# Designing a minibinder against a DUF2190 family protein

The target, a DUF2190 family protein from a Gammaproteobacteria bacterium: MHIPENVLQTVGIKGTAATKDNAEKGIAVVQDTAPDIVSGDQKVDVKTSTTATEKIFGAIGAGGKVAKVKGLVIFQCAAAFTKANRGQTIVPDTTTAGKVAFHASNGVGKALYGGNDSGGIGEWVAVIL

The starting binder: DPELEEEVEEHAEIIMTALESYPEIDEHVLSDVGQLIRLMMRGKENEQLIQEFLEELRRTGGNLSREDFRRFVRFMLSQ

Backbone model:
Amino acid sequence: MHIPENVLQTVGIKGTAATKDNAEKGIAVVQDTAPDIVSGDQKVDVKTSTTATEKIFGAIGAGGKVAKVKGLVIFQCAAAFTKANRGQTIVPDTTTAGKVAFHASNGVGKALYGGNDSGGIGEWVAVIL
Amino acid sequence: DPELEEEVEEHAEIIMTALESYPEIDEHVLSDVGQLIRLMMRGKENEQLIQEFLEELRRTGGNLSREDFRRFVRFMLSQ
């Protein structure tokens, strides 16, 4: 059997950040430092972070039950995306948990394009993870 | 129109930069690139043109020239 869509772009999540209120708003999460579980559970424990050295795992997706971890992912960013940020990586913002900031090399992904969703999620950036 | 051409060049560069992040063109890449184009072209998106461009990406394996990307963006922005 060939399963071309078996490459999952989402992963099941749990933890304090895995809530319906956080769903599909570009909320950035990192893995909790608890031992990663190749257990039967299969869900990744996630949290928001203000520690710029932690690696962003993904953005909280549908129902707060998954995170999108691969492909084009939308994040809330602390500062407006500018052309100078294109190609930079993303790290946790050090002030606002759940938002991202840009860093030339220490984060993950590649930031491409951004905007402002007035009345919605505010400043956002599209990143390829 | 110099202003149009500057916008064309910038948007083409964004699409090309995105494609550099993928080793191959598959359905996930086409979905992602399509989403990126829709974000960039909000208010001017033409779904038929987007689908034609994505099909060309599929057919060529992404082997398009910079001018090909500029032509697509110019056409979309001129709608």
């Amino acid at each position: 059997m060939h399963i071309p869509e078996n490459v999952l772009q989402t992963v099941g999540i749990k933890g304090t950040a895995a809530t319906k209120d956080n769903a599909e708003k570009g909320i950035a999460v990192v893995q909790d430092t608890a031992p990663d579980i190749v257990s039967g559970d299969q869900k990744v424990d996630v949290k928001t972070s203000t520690t710029a050295t932690e690696k962003i795992f993904g953005a909280i997706g549908a129902g707060g039950k998954v995170a999108k971890v691969k492909g084009l992912v939308i994040f809330q960013c602390a500062a407006a995306f500018t052309k100078a940020n294109r190609g930079q990586t993303i790290v946790p913002d050090t002030t606002t948990a759940g938002k991202v900031a840009f860093h030339a090399s220490n984060g993950v992904g590649k930031a491409l394009y951004g905007g402002n969703d007035s009345g919605g999620i505010g400043e956002w950036v599209a990143v390829i993870l | 129109d110099p202003e149009l051409e500057e916008e064309v060049e910038e948007h083409a560069e964004i699409i090309m930069t995105a494609l550099e992040s993928y080793p191959e063109i598959d359905e996930h890449v086409l979905s992602d690139v399509g989403q990126l184009i829709r974000l960039m072209m909000r208010g001017k998106e033409n779904e038929q043109l987007i689908q034609e461009f994505l099909e060309e990406l599929r057919r060529t394996g992404g082997n398009l020239s910079r001018e090909d990307f500029r032509r697509f963006v110019r056409f979309m922005l001129s709608q």

All structures and binding changes here are computed by a model, not measured.

1. The starting binder is our first template, the best design so far. Its Asp32, in helix 2, lies against the target's Gly71 and Leu72 and hydrogen-bonds to the Leu72 backbone. Might the D32N variant be expected to bind more poorly? Yes, poorer binding is expected. Asparagine keeps the backbone bond and adds one to the target's Lys68, but loses the close packing. Removing a negative charge near that lysine may be the cost.

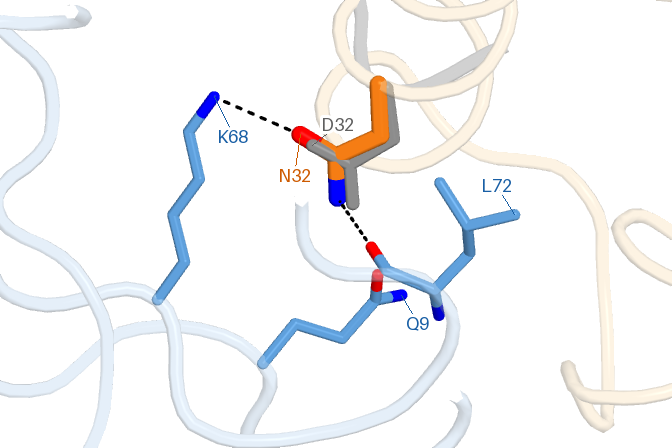
D32N near target Gln9, Lys68 and Leu72, with the old binder overlaid on the new pose (old side chain gray, new orange, target blue). Throughout, dashed lines are the polar contacts of just the one model drawn; the discussion ignores those that don't recur across predictions.

2. The binder's Leu36, also in helix 2, rests on the target's Tyr113. Is L36M worth synthesizing if your goal is tighter binding? No, it is predicted to bind worse. Methionine leaves Tyr113 for the target's Leu72, Trp124 and Ala126, and the binder's Asp32 loses its backbone bond. The longer side chain seems to unsettle its neighbors.

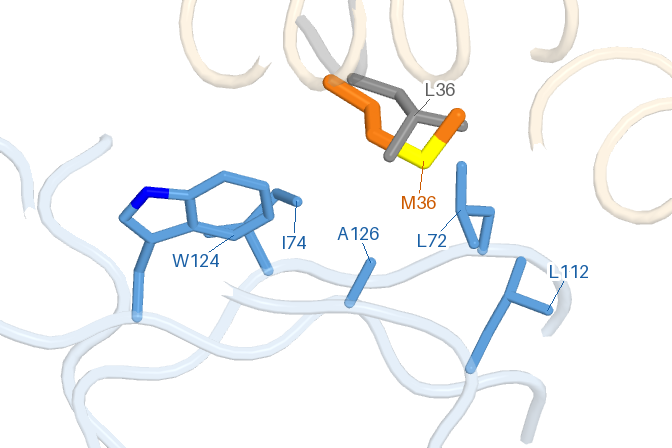
L36M among target Leu72, Ile74, Leu112, Trp124 and Ala126, with the old binder overlaid.

3. L36I replaces the same leucine, on the target's Tyr113, with its isomer. Would you keep this variant or drop it? Drop it; predicted binding suffers badly. The binder settles differently, with isoleucine against the target's Leu72, Leu112 and Ile128, while the binder's Asp32 parts from Leu72 and its Met40 from Tyr113. Isoleucine branches closer to the backbone, so shape probably matters here as well as hydrophobicity.

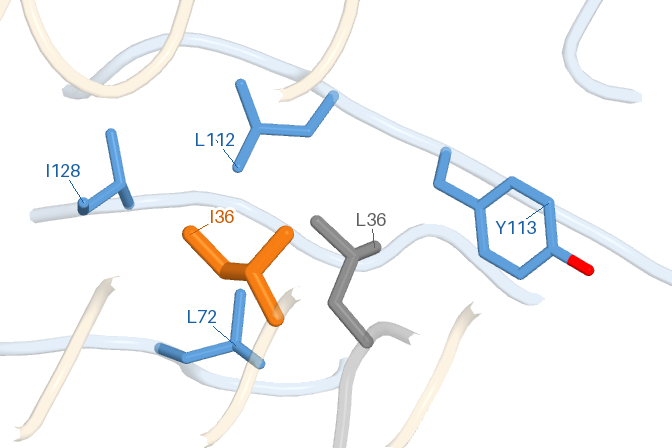
L36I with target Leu72, Leu112, Tyr113 and Ile128.

4. D32E lengthens the binder's aspartate beside the target's Gly71 and Leu72 while preserving its charge. Should we expect poorer binding? Yes, much poorer in the model. Glutamate forms a salt bridge with the target's Lys68 but gives up both the packing and the backbone bond. One extra carbon apparently carries the acid past its place on Leu72.

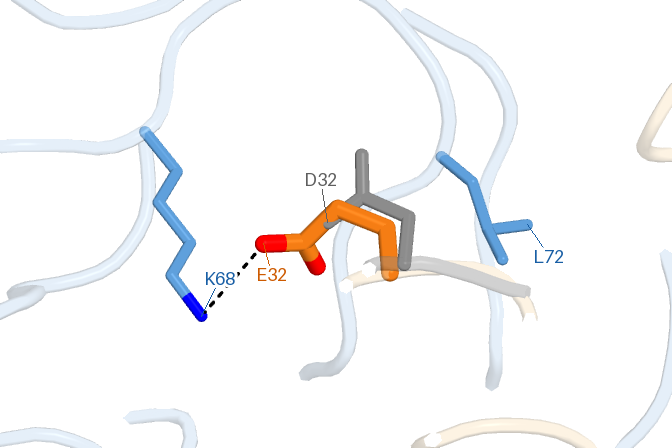
D32E near target Lys68 and Leu72, with the old binder overlaid.

5. In helix 1, the binder's Ile14 sits against the target's Arg86 and Tyr113. Is I14M worth making for a tighter grip? No, it is predicted to bind far worse. Methionine touches the same residues, so the contacts do not explain the loss. Perhaps the stiffer isoleucine fills this space better.

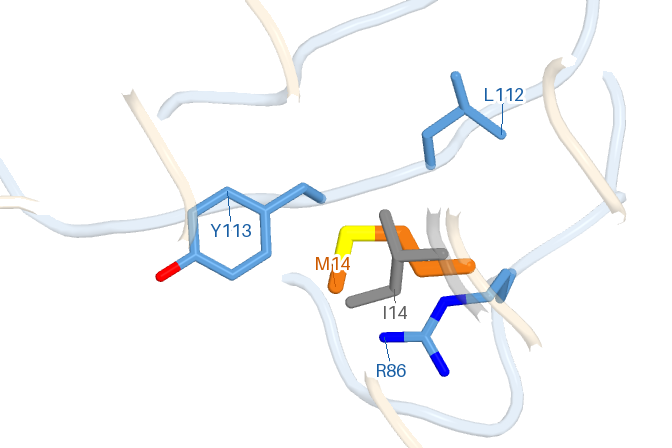
I14M with target Arg86, Leu112 and Tyr113.

6. One turn along, the binder's Thr17 meets the target's Lys110 and Leu112. Would you keep T17P or drop it? Drop it; computed binding falls sharply. The model cannot place this binder reliably, so its contacts are uncertain. Proline lacks the backbone hydrogen that a helix needs and probably distorts helix 1.

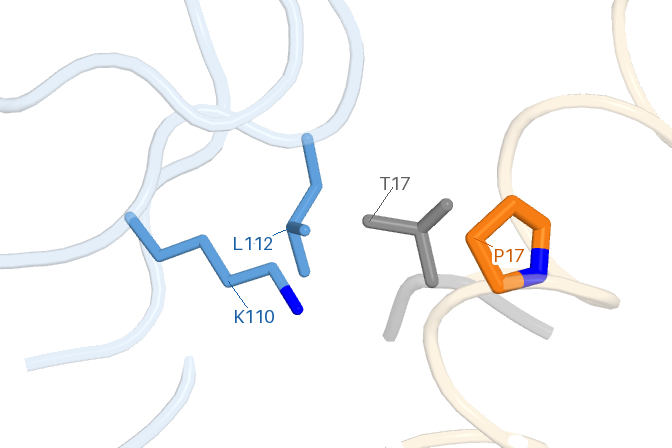
T17P with target Lys110 and Leu112.

7. The binder's Tyr22, in the loop after helix 1, leans on the target's Ile128. Might Y22W be expected to bind more poorly? No; it is predicted to bind better, and it becomes the template. Tryptophan retains Ile128 and also reaches the target's Gly71. Glycine has no side chain, so it plausibly leaves exposed backbone for a broad ring to cover.

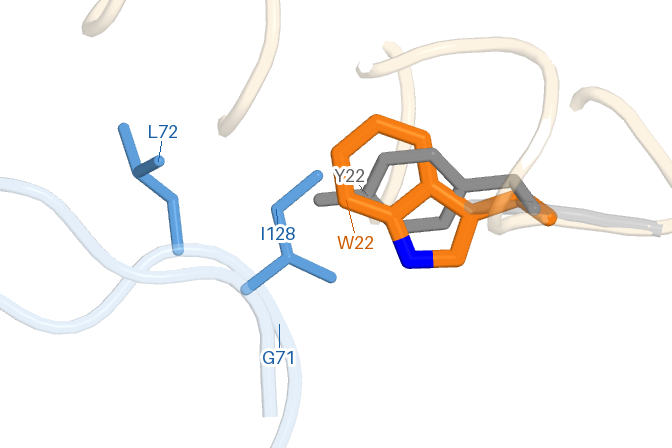
Y22W with target Gly71, Leu72 and Ile128.

8. The binder's Leu39, in helix 2, touches the target's Trp124. Does L39V merit synthesis if you want tighter binding? No, the prediction is for weaker binding. Valine still meets Trp124, but being shorter it probably covers less of the ring. It is also less comfortable in a helix.

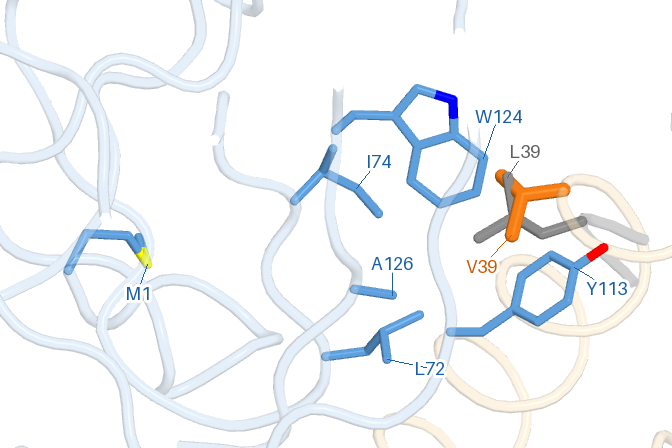
L39V with target Met1, Leu72, Ile74, Tyr113, Trp124 and Ala126.

9. In the template carrying Trp22, Asp32 forms a salt bridge with the target's Lys68, while touching Leu72 and bonding to its backbone. Would you keep D32N in this setting? Drop it; predicted binding suffers greatly. Asparagine holds the backbone bond and touches the target's Gly71, but the binder moves and the salt bridge is gone. A neutral amide seems a poor substitute for the charged group.

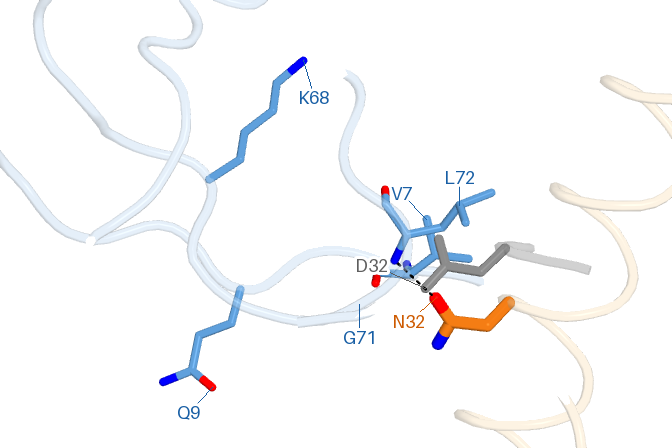
D32N with target Val7, Gln9, Lys68, Gly71 and Leu72.

10. The binder's Glu10, in helix 1, forms a salt bridge with the target's Arg86. Would you expect E10I to bind more poorly? Yes, poorer binding is expected. Isoleucine finds no lasting partner on the target. A hydrocarbon side chain cannot pair with arginine's charge, which likely accounts for the loss.

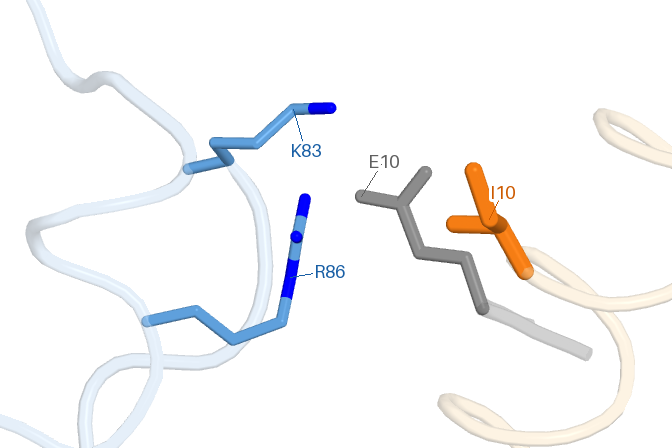
E10I with target Lys83 and Arg86.

11. D32L puts a nonpolar residue of similar shape in place of the aspartate that engages the target's Lys68 and Leu72. Is it worth synthesizing? No, its modelled binding is far worse. The binder shifts, and leucine touches only the target's Gly71. It can offer neither a salt bridge nor a side-chain hydrogen bond, suggesting that shape alone is not enough here.

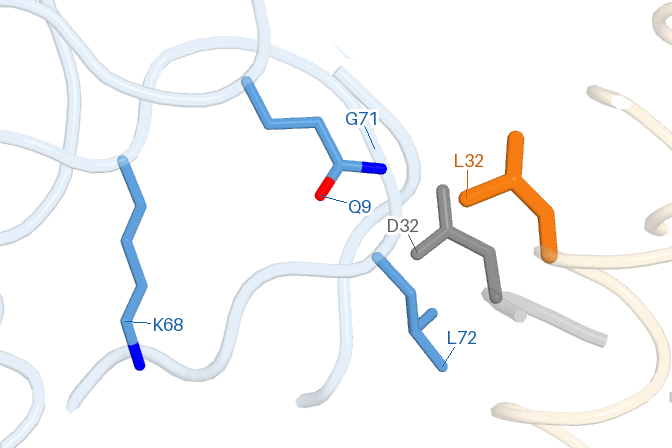
D32L with target Gln9, Lys68, Gly71 and Leu72.

12. The binder's Ala18, in helix 1, only grazes the target's Leu112 and Ile128. Would you keep A18L or drop it? Keep it; predicted binding improves, and the template now carries Y22W+A18L. Leucine nestles against the target's Leu72 and Ile128, probably filling a hydrophobic gap that alanine left open. Elsewhere, the binder's His11 gains a hydrogen bond to the target's Tyr113, its Ile14 reaches Leu112, and its Trp22 reaches Lys70.

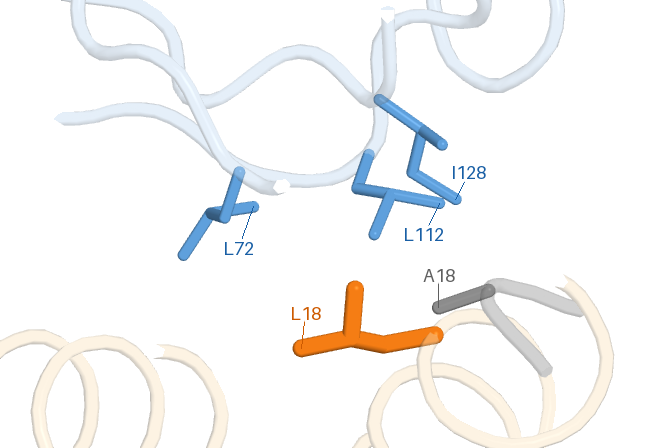
A18L with target Leu72, Leu112 and Ile128.

13. In this template, Leu36 still rests on the target's Tyr113. Might L36M be expected to weaken binding here? Yes, weaker binding is predicted. Methionine keeps Tyr113 this time and adds the target's Leu72 and Ala126. However, the binder's Leu18 loses Leu72, and its His11 loses the bond to Tyr113. Again, methionine appears to gain contacts at its neighbors' expense.

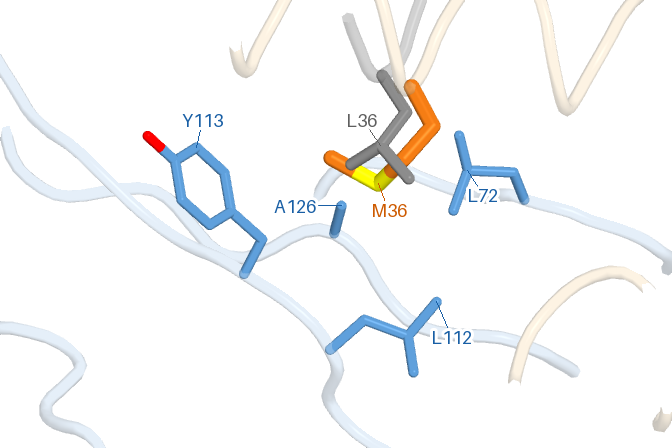
L36M with target Leu72, Leu112, Tyr113 and Ala126.

14. The binder's Leu18 lies against the target's Leu72 and Ile128. If tighter binding is the goal, is L18M worth making? No, the model expects it to bind worse. Methionine keeps both partners and adds the target's Leu112, which the binder's Ile14 then loses. The space seems to suit a side chain larger than alanine but more compact than methionine.

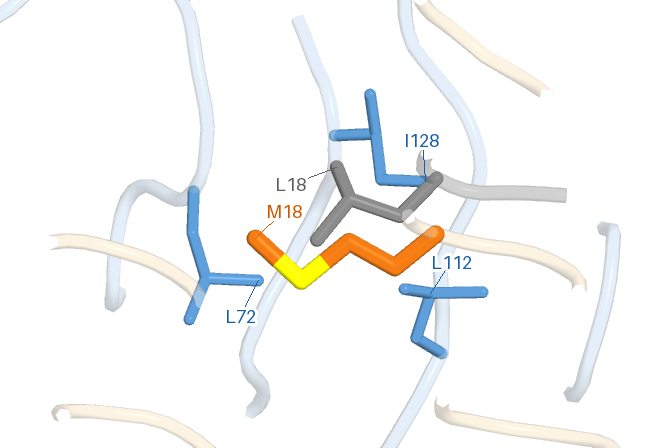
L18M with target Leu72, Leu112 and Ile128.

15. The binder's Met40, in helix 2, presses against the target's Tyr113. Should M40A be kept or dropped? Drop it; computed binding is much weaker. Alanine still touches Tyr113, but a methyl group presumably buries far less of the ring than methionine does. A contact can survive while losing much of its value.

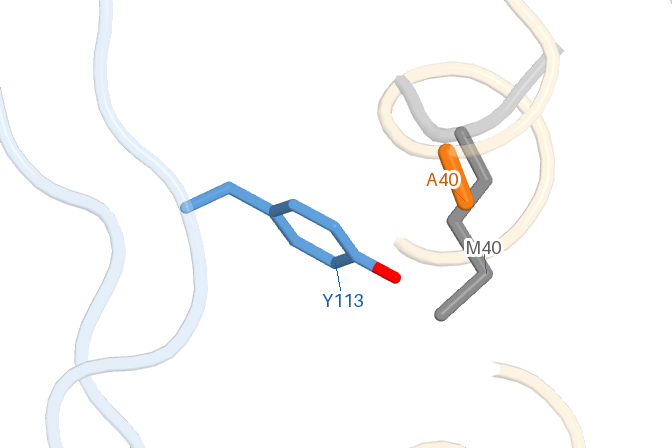
M40A beside target Tyr113, with the old binder overlaid.

16. L39R puts a long, charged side chain where the binder's leucine meets the target's Trp124. Is poorer binding to be expected? Yes, far poorer binding is predicted. Arginine keeps Trp124, adds the target's Ile74 and forms a salt bridge with its Asp117, while the binder's His11 loses its bond to Tyr113. Bringing a charge into a hydrophobic patch may cost more than the bridge returns.

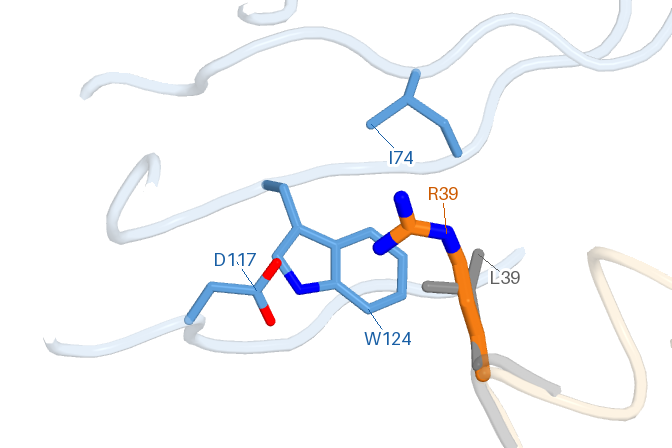
L39R with target Ile74, Asp117 and Trp124.

17. The binder's Gln35, in helix 2, only brushes the target's Lys68 and Ile74. Is Q35E worth synthesizing for tighter binding? Probably not; predicted binding looks about the same, so the template stays. Glutamate lightly touches the target's Leu72 and Ile74 and forms no salt bridge with Lys68. This position may be too loosely engaged for the charge to matter.

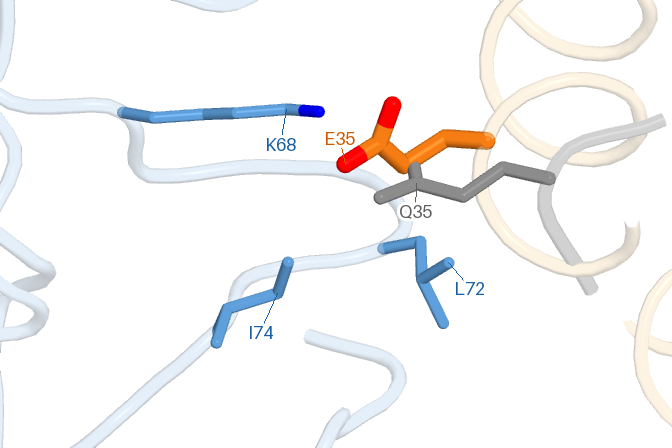
Q35E with target Lys68, Leu72 and Ile74.

18. D32S shortens the binder residue that pairs with the target's Lys68 and bonds to its Leu72 backbone. Would you keep it or drop it? Drop it; predicted binding suffers severely. Serine hydrogen-bonds to the target's Asn6 instead, and the binder is displaced. Its Glu10 loses a salt bridge to the target's Lys83, its His11 the bond to Tyr113, and its Leu18 the contact with Leu72. Aspartate seems to help position the whole binder.

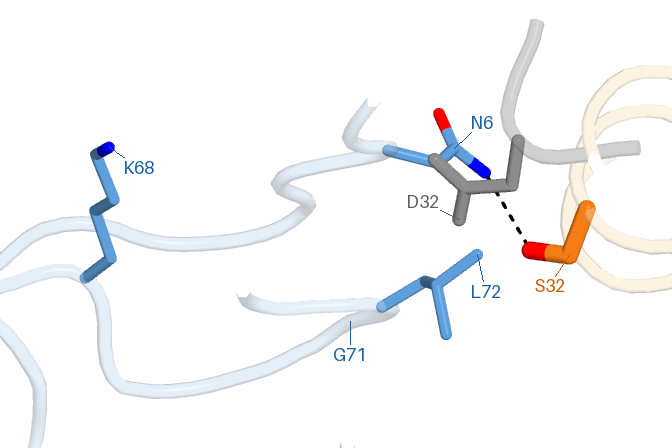
D32S with target Asn6, Lys68, Gly71 and Leu72.

The best design is Y22W+A18L, which has a confidently modelled interface and is predicted to bind far better than the starting binder.

Its sequence: DPELEEEVEEHAEIIMTLLESWPEIDEHVLSDVGQLIRLMMRGKENEQLIQEFLEELRRTGGNLSREDFRRFVRFMLSQ

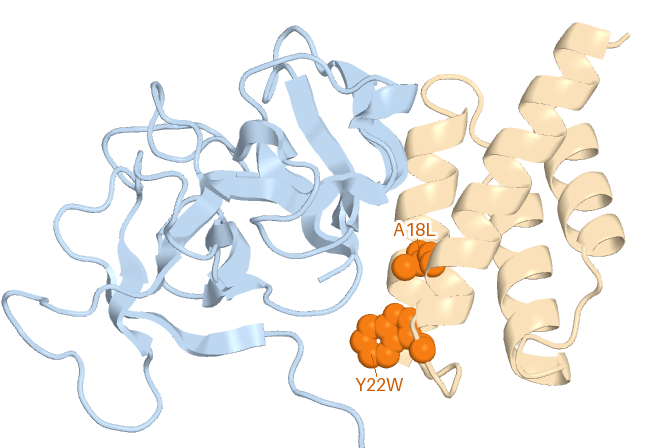
The whole final complex, with the target pale blue, the binder pale orange and the side chains changed from the start as orange spheres.

For this target, the predictions favor well-fitted hydrophobic side chains held in place by acidic ones. On the binder's first helix and loop, that means Ile14 against the target's Arg86, Leu112 and Tyr113, Leu18 against Leu72 and Ile128, and Trp22 over Lys70 and Gly71. On the second helix, they favor Leu36 and Met40 on the target's Tyr113, and Leu39 on its Trp124. The binder's Glu10 pairs with the target's Lys83 and Arg86. Position 32 appears to need aspartate, whose charge and length let it engage both the target's Lys68 and the Leu72 backbone.

The predictions argue against replacing either acid, putting proline at binder position 17, shrinking 39 or 40, or placing arginine at 39. They also disfavor methionine at 14, 18 or 36 and isoleucine at 36. Judge each swap by what happens to its neighbors too, since new contacts often come with weaker predicted binding.